The target is the carrier domain of the nonribosomal peptide synthetase vlms from Lecanicillium sp.

Target sequence: APTTAMEKRLQNLFCQTLMLTPEEVGVNDSFFRIGGDSIAAMKLTAVARHQNLPVSAADIFRWPRLGDLAQELEQRH

Starting antibody Fv, numbered sequentially along each chain: VH: EVQLVQSGAEVKKPGSSVKVSCKASGGTFSGLRLSWVRQAPGQGLEWMGGIYPYLGVANYAQKFQGRVTITADESTSTAYMELSSLRSEDTAVYYCARMVGPRRKNPDLSWGQGTLVTVSS VL: NFMLTQPHSVSESPGKTVTISCTRSSGNDDDFTVYWYQQRPGSAPTTVIYRNDKRRSGVPDRFSGSIDSSSNSASLTISGLKTEDEADYYCQSNDYILSLKVFGGGTKLTVL

Predicted complex (target, then binder):
Amino acid sequence: APTTAMEKRLQNLFCQTLMLTPEEVGVNDSFFRIGGDSIAAMKLTAVARHQNLPVSAADIFRWPRLGDLAQELEQRH
Amino acid sequence: EVQLVQSGAEVKKPGSSVKVSCKASGGTFSGLRLSWVRQAPGQGLEWMGGIYPYLGVANYAQKFQGRVTITADESTSTAYMELSSLRSEDTAVYYCARMVGPRRKNPDLSWGQGTLVTVSS
Amino acid sequence: NFMLTQPHSVSESPGKTVTISCTRSSGNDDDFTVYWYQQRPGSAPTTVIYRNDKRRSGVPDRFSGSIDSSSNSASLTISGLKTEDEADYYCQSNDYILSLKVFGGGTKLTVL
């Protein structure tokens, strides 16, 4: 289960983008394995931009696991 | 579970267009990722394209790019597939389907009943 | 993108076990995800296996799916074959980068 603030933010974005509930999205889930694709990734980045979270589609492809992506984004500030 | 009900069979002339509807009921239309799949007589299943109805974003298989348009109307919970410049080889049964489901919930992976489109002179 | 290859036909006797293969032409990532559909004559397809190995509600447990990422393959196994299992079976996977869906060519299962 997500524990950090960034992990919880990404969980919400995954849920919003993939139309999933929080109990369906854990820290070890891959965006693509739970139903994501490039179209969904672009939607996620658009929603994230409105929240002032600068995540790119390339970031999602490089770190598709929620926990890995959270760690990378936390290291950036 | 969502039910997908499609419009009835059509007979079309070469060069014309056809628009097939797919109405969802018994579930949430918003957030469905719908695909259109066709099957020519005696042949296999062929993915044509799909849409996120909530977003209105569609994409298509290369073979159909430029001839197919997939749209959705959330107010009526209905998706549409329009295929233009029809040829005899477009004779097929056309299906709408939800082919990607949620990870942990009882997935809503329904297929419509199919719509026969016959293209003949 | 990639292609999915299935045998054109398979046959087996009632009560026996059959395995239908589905091989991806390229790809080496861990996100290879396969769905299986059954289509009885004159009917629309129905989903029997989703996400490699999960049975849709109402599908008998004698149907099972598996995946072998190292050989780019997936399998549908039907044990205790019954005459009502006679149908066409299609595998399908996703190209998540291009947002495309790819069907295999289908396998005609005959129960003799």
């Amino acid at each position: 289960a997500p524990t950090t603030a960034m992990e919880k933010r990404l969980q919400n974005l995954f849920c919003q983008t993939l139309m999933l509930t929080p109990e369906e999205v854990g820290v070890n889930d891959s965006f693509f394995r739970i139903g994501g694709d490039s179209i969904a990734a672009m939607k996620l980045t658009a929603v994230a931009r409105h929240q002032n979270l600068p995540v790119s589609a390339a970031d999602i492809f490089r770190w598709p696991r929620l926990g890995d992506l959270a760690q990378e984004l936390e290291q950036r500030h | 579970e969502v039910q997908l009900v499609q419009s009835g069979a059509e007979v079309k002339k070469p060069g014309s267009s056809v628009k097939v509807s797919c109405k969802a009921s018994g579930g949430t239309f918003s957030g469905l990722r719908l695909s259109w799949v066709r099957q020519a007589p005696g042949q296999g299943l062929e993915w044509m394209g799909g849409i996120y109805p909530y977003l209105g974003v569609a994409n298509y298989a290369q073979k159909f790019q430029g001839r197919v348009t997939i749209t959705a109307d959330e107010s009526t919970s209905t998706a549409y597939m329009e295929l233009s410049s029809l040829r005899s080889e477009d004779t097929a049964v056309y299906y709408c389907a939800r082919m990607v489901g949620p990870r942990r919930k009882n997935p809503d992976l329904s297929w419509g009943q199919g719509t026969l489109v016959t293209v003949s002179s | 993108n990639f292609m999915l290859t299935q045998p054109h036909s398979v046959s087996e006797s009632p009560g026996k076990t059959v395995t239908i293969s589905c091989t991806r032409s390229s790809g080496n990532d861990d996100d290879f995800t396969v769905y299986w559909y059954q289509q009885r004559p004159g009917s629309a397809p129905t989903t029997v296996i989703y996400r490699n190995d999960k049975r849709r509600s109402g599908v008998p447990d004698r149907f099972s799916g598996s995946i072998d990422s190292s050989s780019n393959s997936a399998s549908l196994t039907i044990s205790g074959l019954k005459t009502e299992d006679e149908a066409d079976y299609y595998c399908q996977s996703n190209d998540y980068i291009l947002s495309l869906k790819v069907f295999g060519g289908g396998t005609k299962l005959t129960v003799l």

All structures, and every verdict on whether an edit helps binding, are computed rather than measured.

The first trial makes three light-chain edits: Asp31 to Asn, Phe32 to Tyr and Ser99 to Ala. Asp31 lies against target Phe32 and forms a salt bridge with target Arg33, while light-chain Phe32 has no stable contact. Ser99 touches target Asp37 and hydrogen-bonds to Ser38 and the Ile39 backbone.

Predicted affinity rises sharply, and this becomes the working design. Asn31 trades the salt bridge for a hydrogen bond to target Ser30, and Tyr32 remains unengaged. Ala99 sits against target Asp37 and Ile39 without serine's hydrogen bonds, suggesting that a small side chain suffices there.

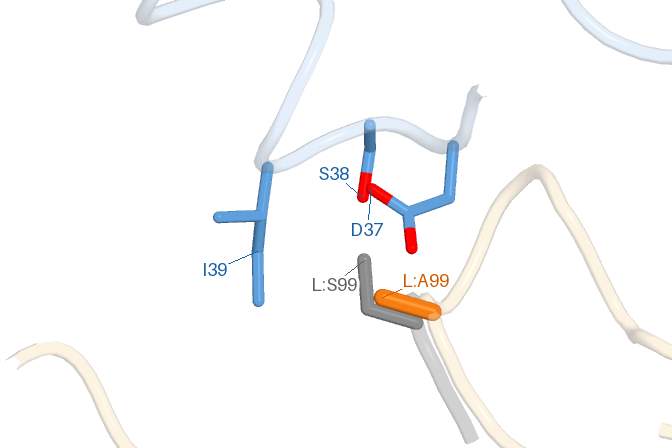
Light-chain Ser99 to Ala beside target Asp37, Ser38 and Ile39, with the old side chain gray, the new one orange and the target blue. Throughout, dashed lines are the polar contacts of just the one model drawn; a bond that most other predictions lack is treated as absent in the text.

Next come heavy-chain Tyr52 to Val and Val100 to Asn, with light-chain Ala99 to Asn. Tyr52 hydrogen-bonds to target Asp37 and touches Ile39, Ala99 meets the same pair, and Val100 contacts target Gly35. The set is computed to be strongly unfavorable. The binder cannot be placed reliably, so disruption around Asp37 and Ile39 is only a guess.

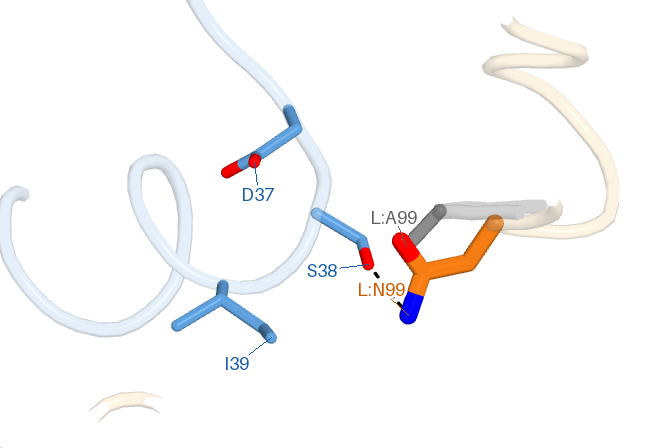
Light-chain Ala99 to Asn near target Asp37, Ser38 and Ile39, with the old binder superimposed on the new pose.

Trial 3 changes heavy-chain Tyr52 to Phe, Pro102 to Glu and Arg103 to His. Tyr52 bonds to target Asp37, Pro102 grazes Leu20, and Arg103 engages target Glu24, Ile34 and, through a salt bridge, Asp29. Predicted affinity falls steeply. Phe52 now meets target Leu18, Glu102 brushes Ile34, and His103 rests on Leu20. Losing a hydroxyl and a positive charge that both served acidic partners is a plausible cause.

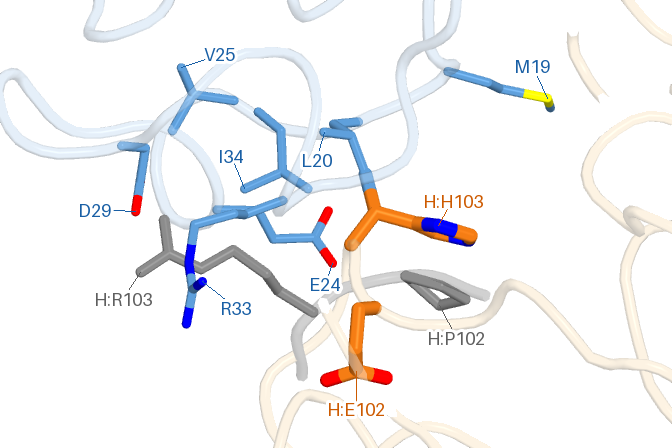
Heavy-chain Arg103 to His and Pro102 to Glu, with target Leu20, Glu24, Asp29 and Ile34.

Trial 4 pairs heavy-chain Gly31 to Thr with Pro102 to Gly, at positions that skim target Met19 and Leu20 respectively. The pair outperforms the working design in silico and is carried forward. Thr31 still only skims Met19, and Gly102 lightly touches target Leu18, Met19 and Leu20. These contacts explain little, though glycine may let CDR-H3 settle more comfortably.

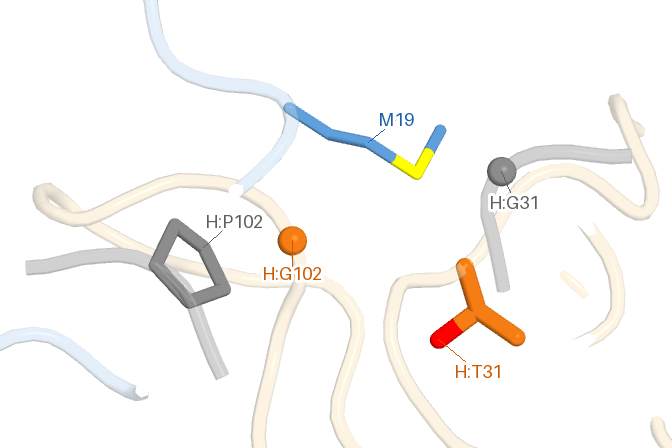
Heavy-chain Pro102 to Gly and Gly31 to Thr near target Met19, with the old binder superimposed on the new pose.

Heavy-chain Leu55 to Phe and Gly101 to Val follow, along with light-chain Asp29 to Ile. Only Leu55 has a consistent partner, target Lys43. This variant underperforms badly in silico. Phe55 adds target Thr17, Val101 edges up to target Arg33 through Gly35, and Ile29 stays unengaged. Light-chain Asn31 loses its hold on target Ser30 and Phe32, which may outweigh the gains.

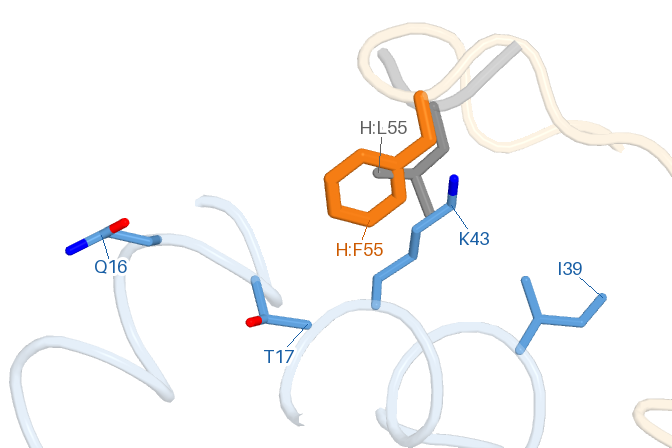
Heavy-chain Leu55 to Phe, with target Gln16, Thr17, Ile39 and Lys43.

Trial 6 tries light-chain Asp30 to Glu and Thr33 to Asp. Both old residues meet target Arg33, Asp30 through a backbone hydrogen bond. Predicted affinity falls. Asp33 gains a salt bridge to that arginine, but Glu30 loses the hydrogen bond and heavy-chain Leu32 leaves target Leu18. The new charge pair apparently does not compensate.

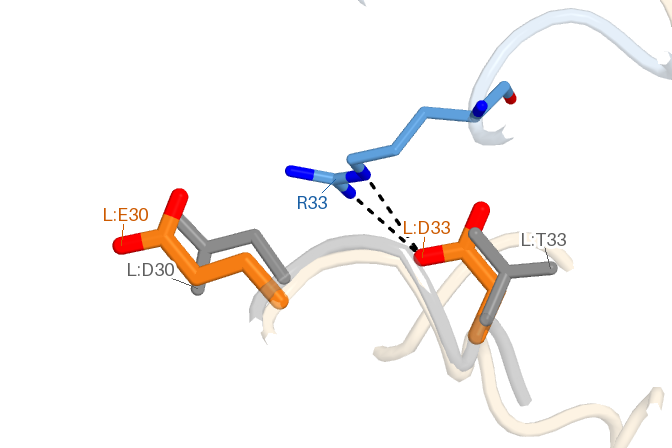
Light-chain Asp30 to Glu and Thr33 to Asp around target Arg33.

Trial 7 combines heavy-chain Thr31 to Ser, at the edge of target Met19, with light-chain Asn31 to Asp and Thr33 to Leu. Asn31 contacts target Ser30 and Phe32, and Thr33 contacts target Arg33. The combination is computed to be unfavorable. All these contacts survive and Asp31 also reaches Arg33, so the cause is unclear, although heavy-chain Leu32 again parts from target Leu18.

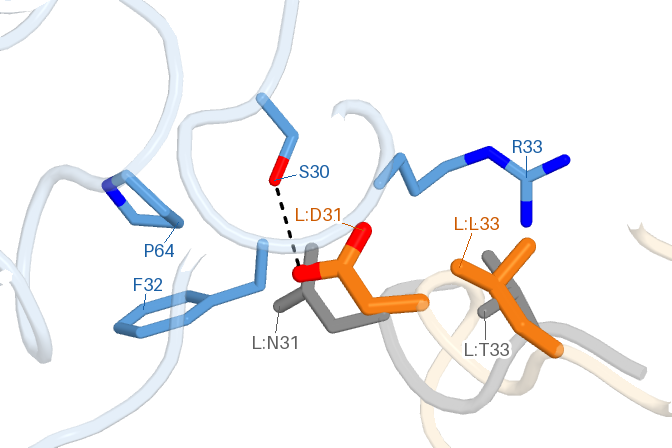
Light-chain Asn31 to Asp and Thr33 to Leu, with target Ser30, Phe32, Arg33 and Pro64.

The next edits are heavy-chain Gly102 to Trp and light-chain Ile97 to His and Leu98 to Met. Gly102 skirts target Leu18 through Leu20, while the Ile97 backbone bonds to target Ser38, which Leu98 grazes. Predicted affinity falls a long way. Trp102 lies against target Leu20 and Ile34, His97 keeps the bond and adds target Phe61, and Met98 changes little. Light-chain Thr33 loses target Arg33, perhaps because the bulky indole shifts the fit.

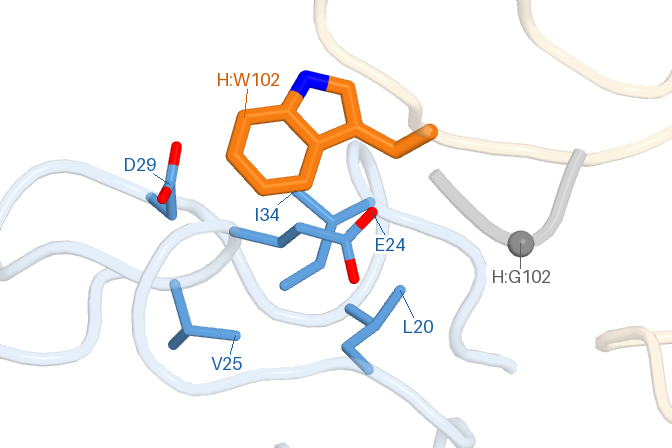
Heavy-chain Gly102 to Trp among target Leu20, Glu24, Asp29 and Ile34, with the old binder superimposed on the new pose.

Trial 9 makes heavy-chain Gly102 to Ser, beside target Leu18 through Leu20, and light-chain Arg51 to Trp, at the fringe of target Arg33 and Ile34. Predicted affinity is essentially unchanged, and neither edit is kept. Trp51 leans on Arg33 and hydrogen-bonds to its backbone, while Ser102 just reaches Leu20. A small residue seems tolerable at 102, unless the two edits offset each other.

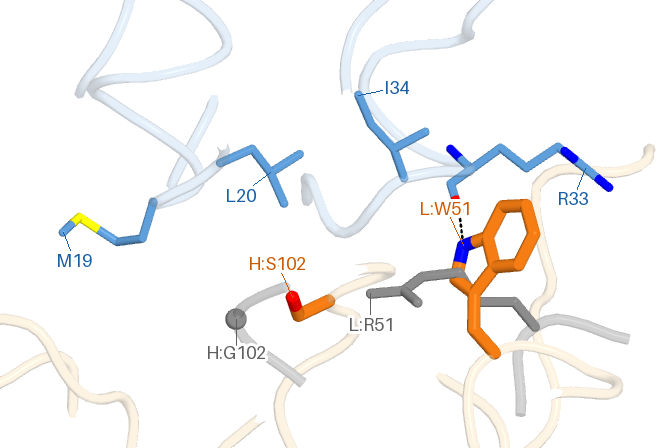
Light-chain Arg51 to Trp and heavy-chain Gly102 to Ser, with target Met19, Leu20, Arg33 and Ile34.

Trial 10 brings together heavy-chain Leu55 to Phe and light-chain Thr33 to Asp and Ile97 to Phe. The old residues contact target Lys43, Arg33 and Ser38 respectively. The result is computed to be favorable, and all three edits enter the working design.

Phe55 spans target Thr17, Ala40 and Lys43, while Asp33 only brushes Arg33. Phe97 keeps the backbone bond to Ser38 and takes over target Phe61 from light-chain Tyr96. Broader aromatic packing probably helps, but the first two edits also appeared in losing sets, and none is tested alone.

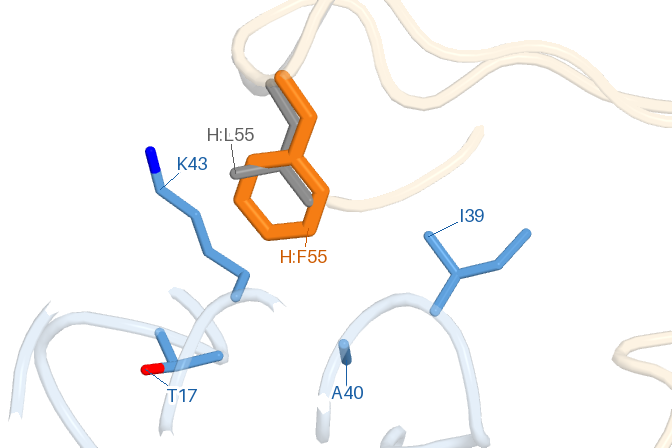
Heavy-chain Leu55 to Phe, with target Thr17, Ile39, Ala40 and Lys43.

Heavy-chain Gly101 to Val and Lys105 to Gly then accompany light-chain Asp30 to Glu. Gly101 has no regular partner, Lys105 grazes target Glu24, and the Asp30 backbone bonds to target Arg33. The variant underperforms in silico. Val101 and Gly105 make only glancing contacts, Glu30 loses the bond, and heavy-chain Arg103 loses a salt bridge to Glu24. Those polar losses may account for the decline.

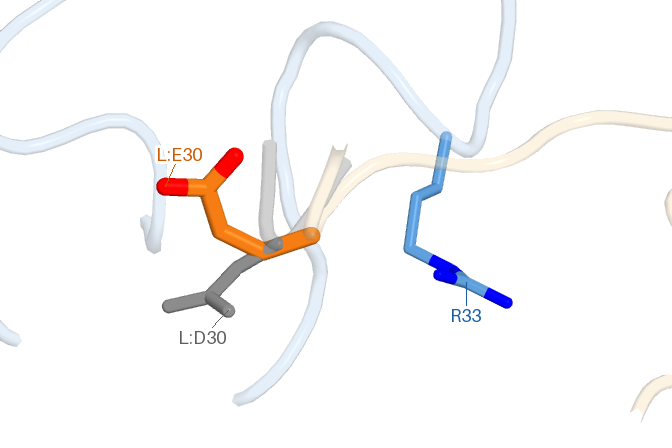
Light-chain Asp30 to Glu beside target Arg33.

Trial 12 changes heavy-chain Phe55 to Thr and Arg104 to Tyr, plus light-chain Leu98 to Thr. Phe55 covers target Thr17, Ala40 and Lys43, Arg104 bonds to the target's Glu24 backbone and pairs with its Asp29, and Leu98 skims Ser38. Predicted affinity falls sharply, and no dependable binding arrangement emerges. Removing both a packing ring and a salt bridge is a likely cost, though no new contacts can confirm it.

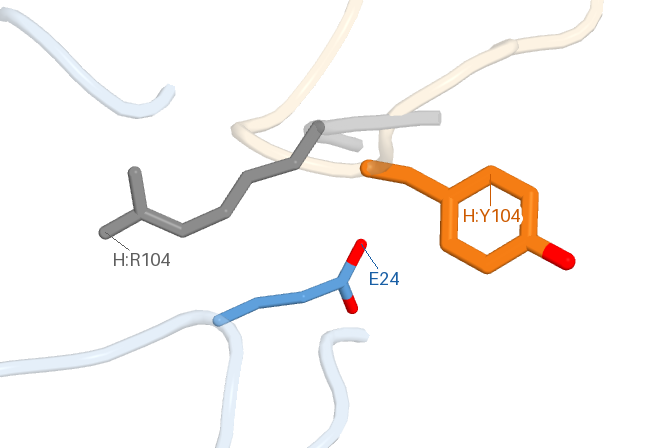
Heavy-chain Arg104 to Tyr near target Glu24, with the old binder superimposed on the new pose.

In trial 13, heavy-chain Pro53 to Ala joins light-chain Asp30 to Glu. Pro53 has no lasting contact, and Asp30 has its backbone bond to target Arg33. The pair is computed to be unfavorable. Glu30 keeps the bond this time, but heavy-chain contacts shift: despite gains elsewhere, Leu32, Tyr52 and Phe55 lose packing against target Leu18, Asp37 and Ala40 respectively. Proline may help hold CDR-H2 in shape.

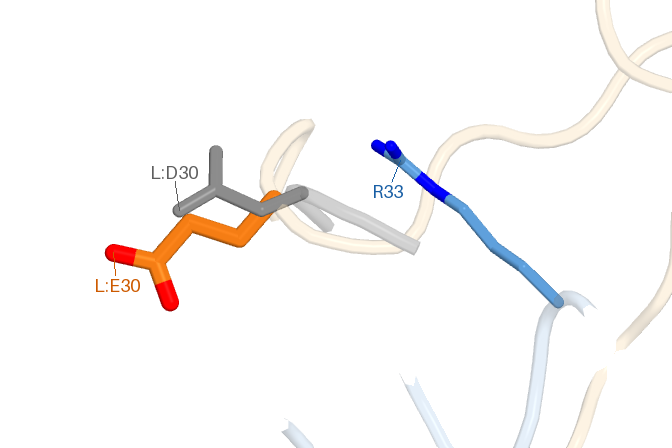
Light-chain Asp30 to Glu, shown with target Arg33.

Trial 14 applies heavy-chain Gly102 to Phe with light-chain Asp30 to Glu and Asn31 to Asp. Gly102 lightly touches target Leu20, Ile34 and Gly35, while the light-chain pair holds target Arg33, Ser30 and Phe32. In silico, this underperforms by a wide margin. Phe102 settles against Leu20 and Gly35, but both light-chain hydrogen bonds vanish. As with tryptophan, bulk at 102 may come at the expense of CDR-L1.

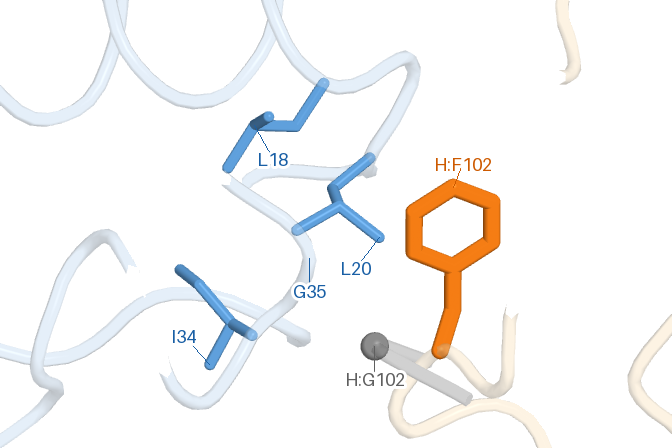
Heavy-chain Gly102 to Phe among target Leu18, Leu20, Ile34 and Gly35.

Trial 15 makes heavy-chain Thr31 to Arg and Arg33 to Phe, with light-chain Arg51 to Tyr. Heavy-chain Arg33 forms a salt bridge with target Asp37, Thr31 skims target Met19, and Arg51 brushes target Asp29, Arg33 and Ile34. Predicted affinity falls heavily. Arg31 and Tyr51 make firmer contact with target Met19 and Arg33, but Phe33 finds no partner and heavy-chain Arg103 loses target Glu24. The broken salt bridges are the likeliest explanation.

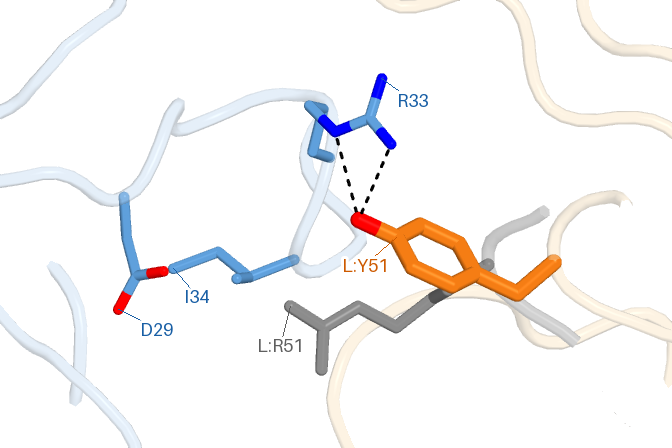
Light-chain Arg51 to Tyr, with target Asp29, Arg33 and Ile34.

The best design overall is the working design from trial 10, with predicted affinity far above the start. It carries heavy-chain Gly31 to Thr, Leu55 to Phe and Pro102 to Gly, and light-chain Asp31 to Asn, Phe32 to Tyr, Thr33 to Asp, Ile97 to Phe and Ser99 to Ala.

Final sequence: VH: EVQLVQSGAEVKKPGSSVKVSCKASGGTFSTLRLSWVRQAPGQGLEWMGGIYPYFGVANYAQKFQGRVTITADESTSTAYMELSSLRSEDTAVYYCARMVGGRRKNPDLSWGQGTLVTVSS VL: NFMLTQPHSVSESPGKTVTISCTRSSGNDDNYDVYWYQQRPGSAPTTVIYRNDKRRSGVPDRFSGSIDSSSNSASLTISGLKTEDEADYYCQSNDYFLALKVFGGGTKLTVL

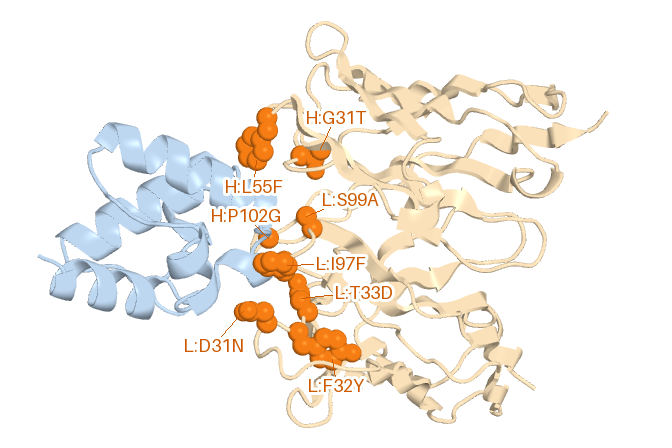
The final complex, with the target pale blue, the binder pale orange and side chains that differ from the start as orange spheres.

Against this target, the predictions favor positive charges and hydrogen-bond donors facing the acidic residues: heavy-chain Arg33 and Tyr52 at target Asp37, and heavy-chain Arg103 and Arg104 at target Glu24 and Asp29. They also favor aromatic packing, with heavy-chain Phe55 across target Thr17, Ala40 and Lys43, and light-chain Tyr96 and Phe97 against target Phe32 and Phe61 while their backbones hold Ser38. Elsewhere in the light chain, the preferred pattern is a small Ala99 beside target Ile39, a neutral Asn31 at target Ser30, and Asp30 at target Arg33.

The predictions argue against removing those arginines, enlarging heavy-chain Gly101, placing a large side chain at heavy-chain 102, or lengthening light-chain Asp30 to Glu, although each warning rests on edits made in combination. Added contacts are a poor guide when existing hydrogen bonds and salt bridges are lost along the way.